# Substitutions in a minibinder against a bacterial four helix bundle protein

The target is a four helix bundle protein from bacteria.

Target sequence: MGNFKDLKAWQHARKLAILSKGAIACLPESERYALADQWRRAAYSVALNIAEGASRRGIKDFRKYLDIARSSLHEVEAILDLVAALDYFRPEDLAQIHAVRQECARTVYGLLRRLPDGPRQPGR

Starting binder sequence: MSEEARAELKELAAKITALAKSPGSPENQEEFIRLGEEFMRLYDEHGYDDSDPDLWSIFIFLLAQ

Modelled complex:
Amino acid sequence: MGNFKDLKAWQHARKLAILSKGAIACLPESERYALADQWRRAAYSVALNIAEGASRRGIKDFRKYLDIARSSLHEVEAILDLVAALDYFRPEDLAQIHAVRQECARTVYGLLRRLPDGPRQPGR
Amino acid sequence: MSEEARAELKELAAKITALAKSPGSPENQEEFIRLGEEFMRLYDEHGYDDSDPDLWSIFIFLLAQ
Repeated sequence: MGNFKDLKAWQHARKLAILSKGAIACLPESERYALADQWRRAAYSVALNIAEGASRRGIKDFRKYLDIARSSLHEVEAILDLVAALDYFRPEDLAQIHAVRQECARTVYGLLRRLPDGPRQPGR
Repeated sequence: MSEEARAELKELAAKITALAKSPGSPENQEEFIRLGEEFMRLYDEHGYDDSDPDLWSIFIFLLAQ
């Protein structure tokens, strides 16, 4: 019945990756193995870690992968600030990516808040 | 998880699935929410089920709501 593709967090992450691919293509050649590579890794990491977390590996691993996705979303935020500061993009060119990143971050946070705490560990 | 807990969760999953296919009404929505909350509570109470794809699938479905 449910699949990771049904999660709004994943849907936003997928869109973030698609928009990021388009924007990365506009970076100068000098950034190909620098900022472009960093941006691509961070953006793809968001979607792939949400999908990995939603696999049947349990609640603890789900939280772990969502935390990795959240960390990658912070990296994308920093990259968006950098590419604007470096004058690679006008602010309006990044508005949609910023909005999608924010929705993805909000929904990842929402998932983290809804995950139950695991049972107490047995004695040590 | 115990056989009893698994049986209860599977019964809840079946009811949730049936309601998800039913026409939307205030009564059906209220029952869906109630059963979903009970599923989530019971699933958490008994840990998790790493080998039952039906239970995990319902869990992901409920999180997507």

All structures here, and all verdicts on whether a change helps, harms or preserves binding, are computed rather than measured.

## Helix 2 and the end of helix 3

According to the prediction, the Asp44Asn variant binds the target better than the starting design. In binder helix 2, Asp44 rests against target Pro116. Asn keeps that contact and adds a hydrogen bond to the backbone of target Arg114, plausibly because its amide can donate to a carbonyl where a carboxylate cannot. Nearby, binder Tyr48 gains a backbone hydrogen bond with target Lys60, although binder Pro53 leaves target Arg56. This variant becomes the reference, the best design so far, on which further substitutions are made.

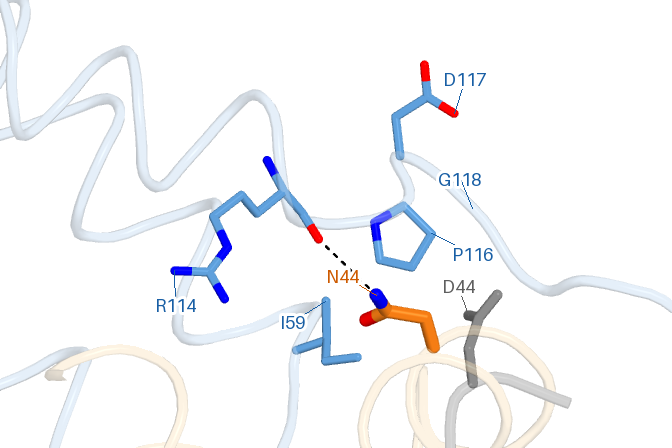
Asp44Asn near target Arg114 and Pro116, with the old side chain in gray, the new one in orange and target residues in blue. These views use one predicted model apiece and draw its polar contacts as dashes; a bond that most other predictions lack is treated as absent in the text.

For Ala64His, the predicted binding outlook is strongly negative. Ala64, at the end of binder helix 3, sits against target Asp6. With His there, no reliable bound arrangement emerges, so the new contacts are unknown. The ring may be too large for the space, and Ala stays.

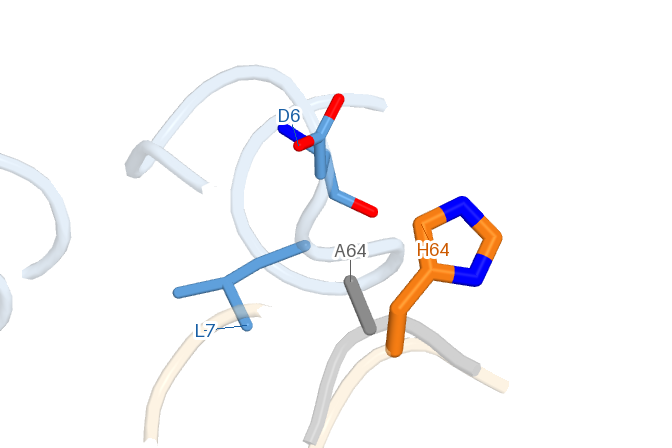
Ala64His beside target Asp6 and Leu7.

My guess from the modelling is that Tyr43Trp with Glu45Lys, both in binder helix 2, weakens binding. Tyr43 lies against target Ile59, whereas Trp only grazes Ile59 and Pro116. Glu45 brushes target Arg120, and Lys, which shares arginine's charge, finds no lasting partner. Binder Asn44 trades its bond to target Arg114 for one to the Asp117 backbone, and binder Tyr48 loses its backbone bond with target Lys60. Either substitution could be responsible, and neither is kept.

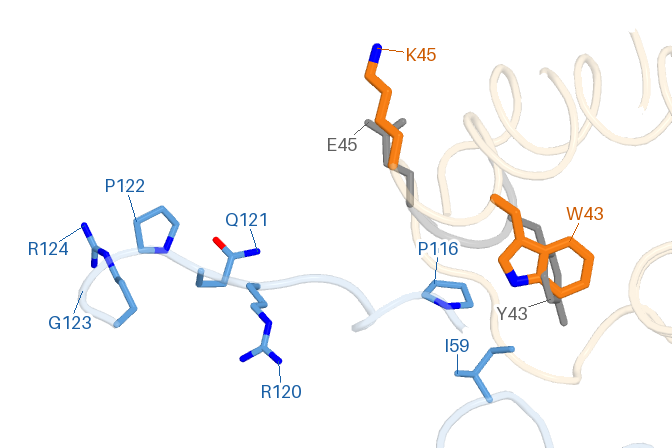
Tyr43Trp and Glu45Lys with target Ile59, Pro116 and Arg120.

There is reason to expect that Leu63Tyr makes binding much weaker. Leu63, in binder helix 3, nestles among target Phe62, Leu111 and Arg114, and its backbone hydrogen bonds to Arg114. Tyr keeps all this, reaches target Leu115 and bonds to the backbones of Leu111 and Leu115. However, binder Asn44 loses its bond to target Arg114, and binder Phe59 loses target Leu115. The larger side chain seems to win its contacts at its neighbours' expense, and Leu is retained.

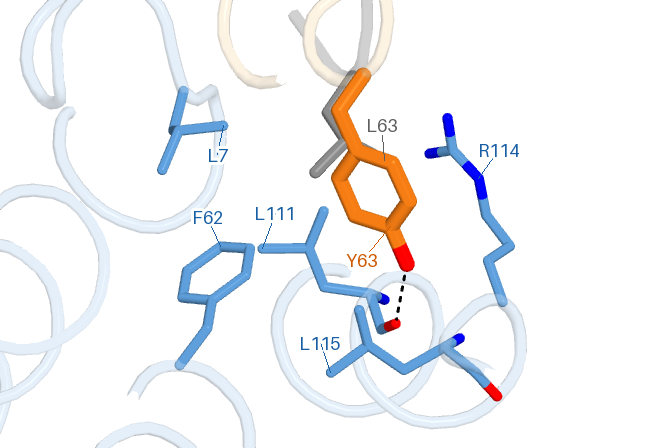
Leu63Tyr among target Phe62, Leu111, Arg114 and Leu115.

What Tyr43Val does in the model, basically, is reduce binding. Like Trp, Val only skims target Ile59 and Pro116, and the bonds from binder Asn44 to target Arg114 and from binder Tyr48 to target Lys60 again disappear. Since a larger and a smaller side chain show the same losses, Tyr probably has the right shape to support this part of the interface. It stays.

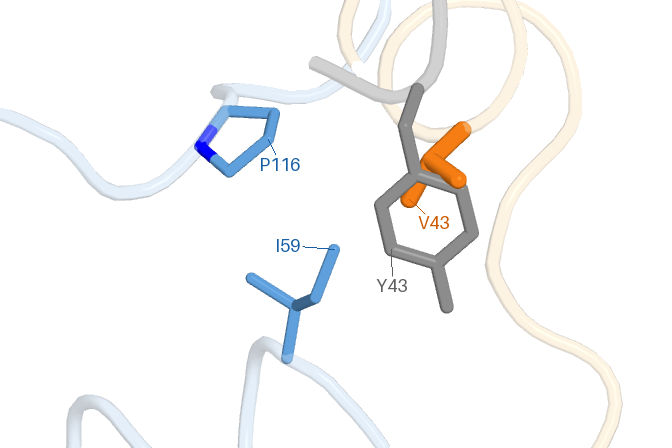
Tyr43Val near target Ile59 and Pro116.

## Helix 3 and the loop before it

The Trp56Lys variant is predicted to bind far worse than the reference. Trp56, in binder helix 3, spreads over target Ala54, Arg56, Arg57, Gly58, Ile59 and Phe62, and hydrogen bonds to the backbones of Ala54 and Arg56. Lys preserves only the bond to Ala54. A thin, charged chain presumably cannot replace the broad indole surface, so Trp remains.

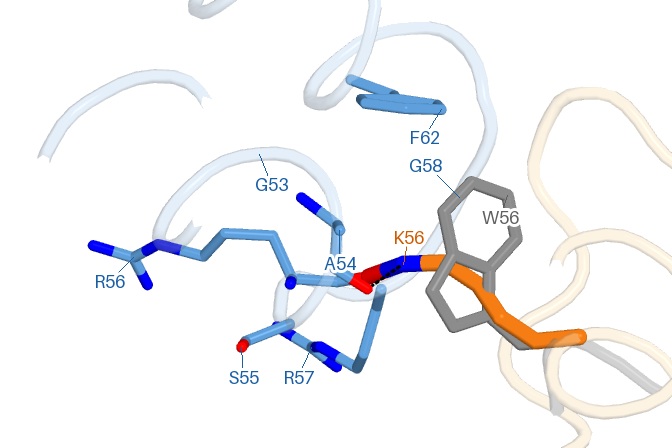
Trp56Lys beside target Ala54, Arg56, Gly58 and Phe62.

For Gly47Arg with Ile60Asn, the computed outlook is very poor. Gly47, in the binder loop, lightly touches target Ile59, while Ile60 in helix 3 fits against target Gly2, Asn3, Ala54 and Phe62. The variant yields no trustworthy complex and is dropped. Losing a flexible glycine or putting a polar group into a hydrophobic contact could each do harm, and this pairing cannot separate them.

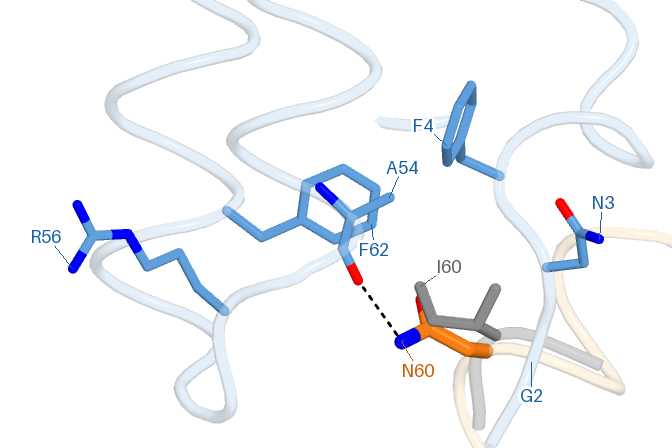
Ile60Asn with target Gly2, Asn3, Ala54 and Phe62.

Going by the prediction, my guess is that Asp49Glu with Ser51Lys, both in the binder loop, strengthens binding. Ser51 only brushes target Arg57, but the longer Lys hydrogen bonds to that residue's backbone and forms a salt bridge with target Asp61. Asp49 is in marginal contact with target Lys60 and Pro119, and Glu remains marginal against Lys60. The contacts point toward Lys51, though neither substitution is tested alone. Both enter the reference.

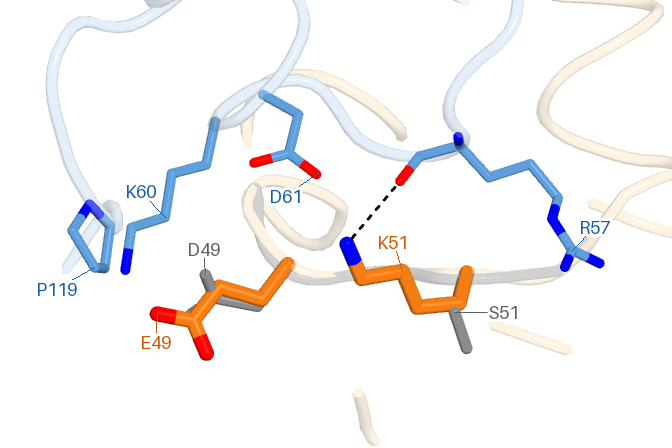
Ser51Lys and Asp49Glu near target Arg57, Lys60 and Asp61.

Ala64Ser can be expected to make binding neither stronger nor weaker. Ser keeps the contact with target Asp6 and also touches Leu7. Set beside the His result, this suggests that the position tolerates small side chains. With no clear gain, the reference keeps Ala.

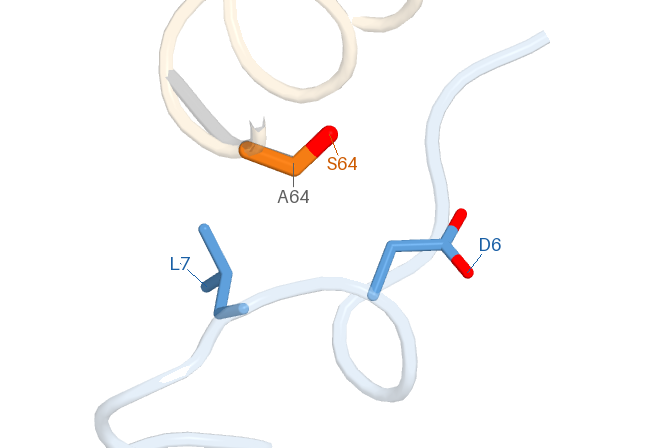
Ala64Ser beside target Asp6 and Leu7.

What Asp50Lys is predicted to do is sharply reduce binding. Asp50, in the binder loop, only grazes target Arg57 and Gly58, and Lys makes no steady contact. Binder Tyr48 also loses its backbone bond with target Ile59 and its contacts with Asp117 and Gly118. Such slight direct contacts do not explain the size of the drop. Asp may help shape the loop or complement the arginine-rich target surface nearby, and it is retained.

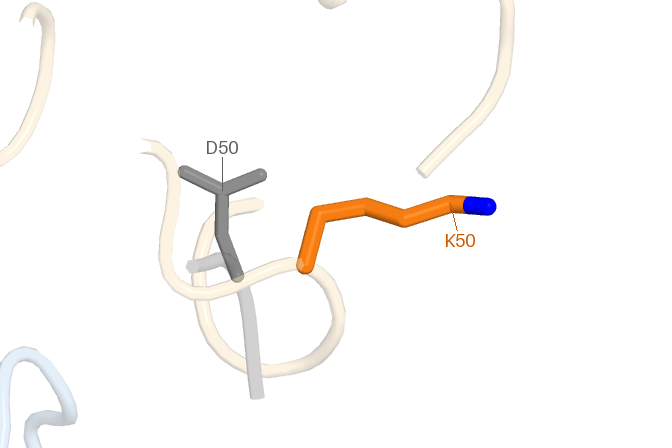
Asp50Lys with the old binder laid onto the new pose, where no target residue is close enough to be drawn.

According to the prediction, the variant combining Tyr48Trp and Phe59Tyr binds better than the reference. In the binder loop, Tyr48 contacts target Ile59, Lys60 and the stretch from Pro116 to Pro119. Trp covers the same residues and extends to target Arg63, keeping the backbone bond with Lys60 but not that with Ile59. In binder helix 3, Tyr59 meets target Ile59 and Leu115 just as Phe did. The larger ring at 48 is a plausible source of the gain, but its effect is not isolated. Both substitutions are carried forward.

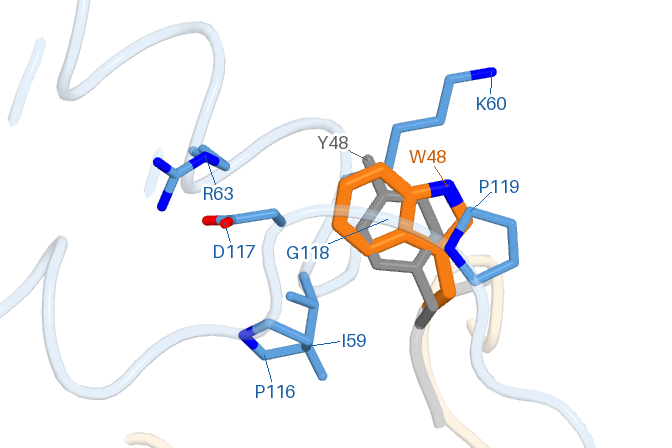
Tyr48Trp among target Ile59, Lys60, Arg63 and Pro116 to Pro119.

## Outlying positions and the face of helix 3

For Arg41Lys with Ala64Ser, the predicted outlook is neutral. Position 41 in binder helix 2 has no steady target contact with either basic side chain. Ser64 touches target Asp6 and Leu7, as Ala does in the current reference. Such conservative exchanges appear to matter little, and neither is adopted.

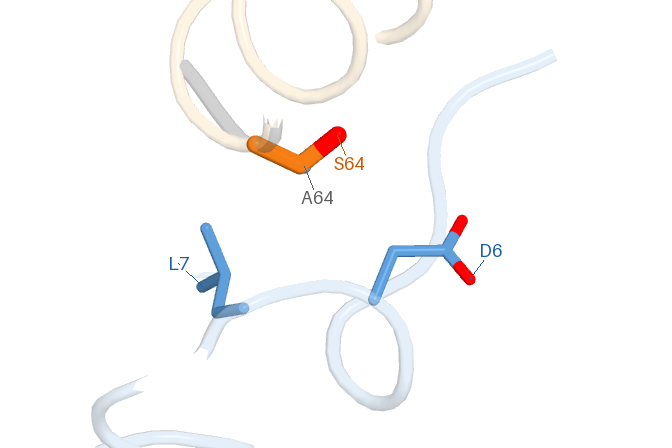
Ala64Ser, from the variant that also carries Arg41Lys, with target Asp6 and Leu7.

My guess from the computed result is that Leu19Ile with Ala64Ser leaves binding essentially unchanged. Neither Leu nor Ile at position 19 in binder helix 1 engages the target, and Ser64 here touches target Asp6 without Leu7. The reference stays as it is.

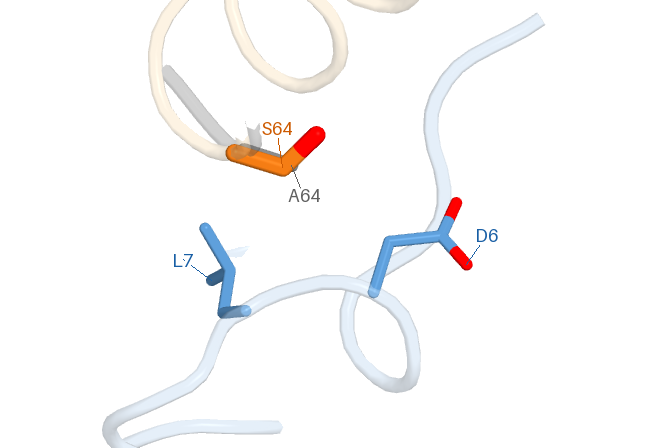
Ala64Ser, from the variant that also carries Leu19Ile, with target Asp6 and Leu7.

There is reason to expect that Tyr59Asp makes binding far weaker. The binder's ring lies against target Ile59 and Leu115, and with Asp the model finds no dependable way to place the binder. Phe and Tyr both suit this hydrophobic spot, whereas a short carboxylate would probably leave a gap and be costly to bury. Tyr is kept.

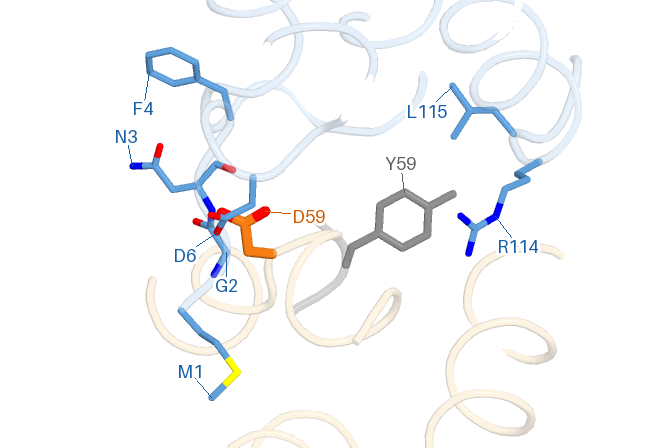
Tyr59Asp with the variant laid onto the earlier design's pose, showing target residues including Arg114 and Leu115.

What Ala64Ser does on its own in this reference is leave predicted binding about where it was. Ser contacts target Asp6, while Ala also reaches Leu7. That contact comes and goes among the Ser variants without changing the outcome, so it seems minor. Ala stays.

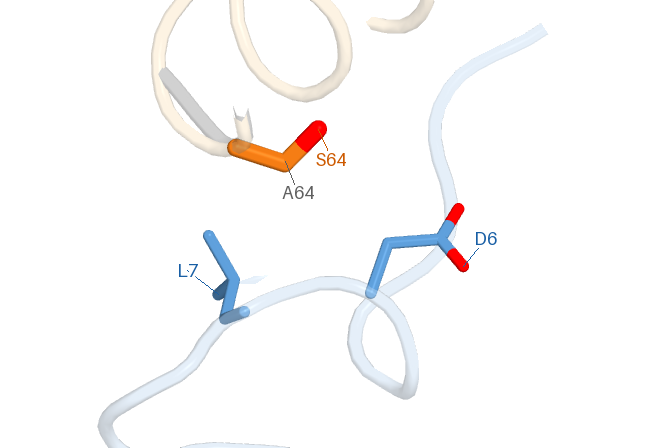
Ala64Ser alone, next to target Asp6 and Leu7.

The Trp56His variant is predicted to bind far worse than the reference. Like Lys, His retains the hydrogen bond to the backbone of target Ala54 but gives up the packing against Ala54, Arg56, Gly58, Ile59 and Phe62. Binder Trp48 shifts toward some of that surface, while binder Tyr43 loses target Ile59 and binder Asn44 loses its bond to target Arg114. Together, the Lys and His variants suggest that the large ring matters more than the hydrogen bond. Trp remains.

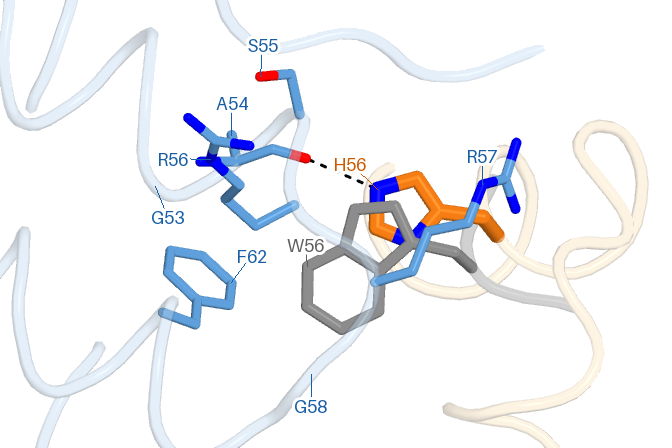
Trp56His beside target Ala54, Arg56, Gly58 and Phe62.

For Pro53Val with Ile58Glu, the modelled outlook is strongly negative. In binder helix 3, Pro53 leans on target Arg56 and Ile58 on target Met1. No credible complex is obtained, and the pair is discarded. Val may alter the start of the helix, and Glu puts a charge against methionine, but their effects cannot be told apart.

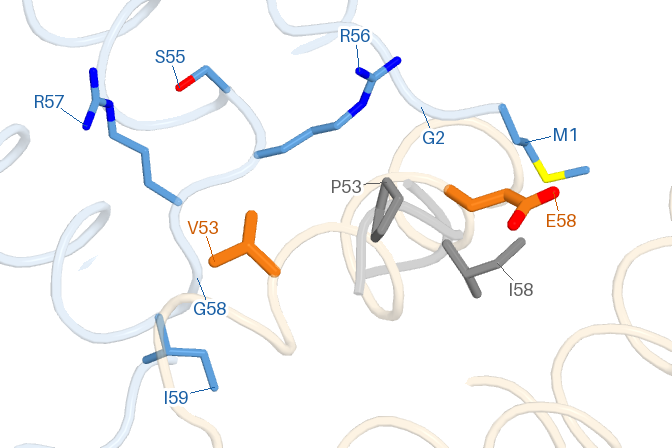
Pro53Val and Ile58Glu with the variant laid onto the earlier design's pose, near target Arg56 and Met1.

## The interface as a whole

The best design carries Asp44Asn, Tyr48Trp, Asp49Glu, Ser51Lys and Phe59Tyr. It is predicted to bind far better than the starting design, with a confidently modelled interface in which binder Glu49 also forms a salt bridge with target Lys60.

Final binder sequence: MSEEARAELKELAAKITALAKSPGSPENQEEFIRLGEEFMRLYNEHGWEDKDPDLWSIYIFLLAQ

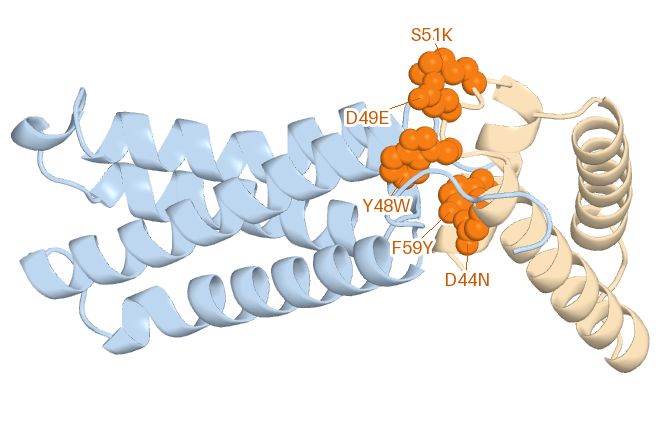
The whole final complex, with the target in pale blue, the binder in pale orange and side chains that differ from the start as orange spheres.

The predictions favor a largely hydrophobic face on binder helix 3. It has Trp56 over the target surface from Ala54 to Phe62, an aromatic ring at 59 against target Ile59 and Leu115, Leu63 near target Phe62 and Leu111, and a small Ala or Ser at 64. Binder Pro53, Ile58 and Ile60 also look worth keeping, though they were changed only in pairs.

Around that face, the predictions favor Tyr43 against target Ile59 and Asn44 bonded to the backbone of target Arg114. In the binder loop, they favor Asp50 and, on the evidence of paired substitutions, Trp48 along target Pro116 to Pro119, with Glu49 and Lys51 facing the opposite charges of target Lys60 and Asp61.

They disfavor smaller polar side chains at binder positions 56 and 59, extra bulk at 63 and 64, a positive charge at 50, and new contacts that displace those of neighbouring residues.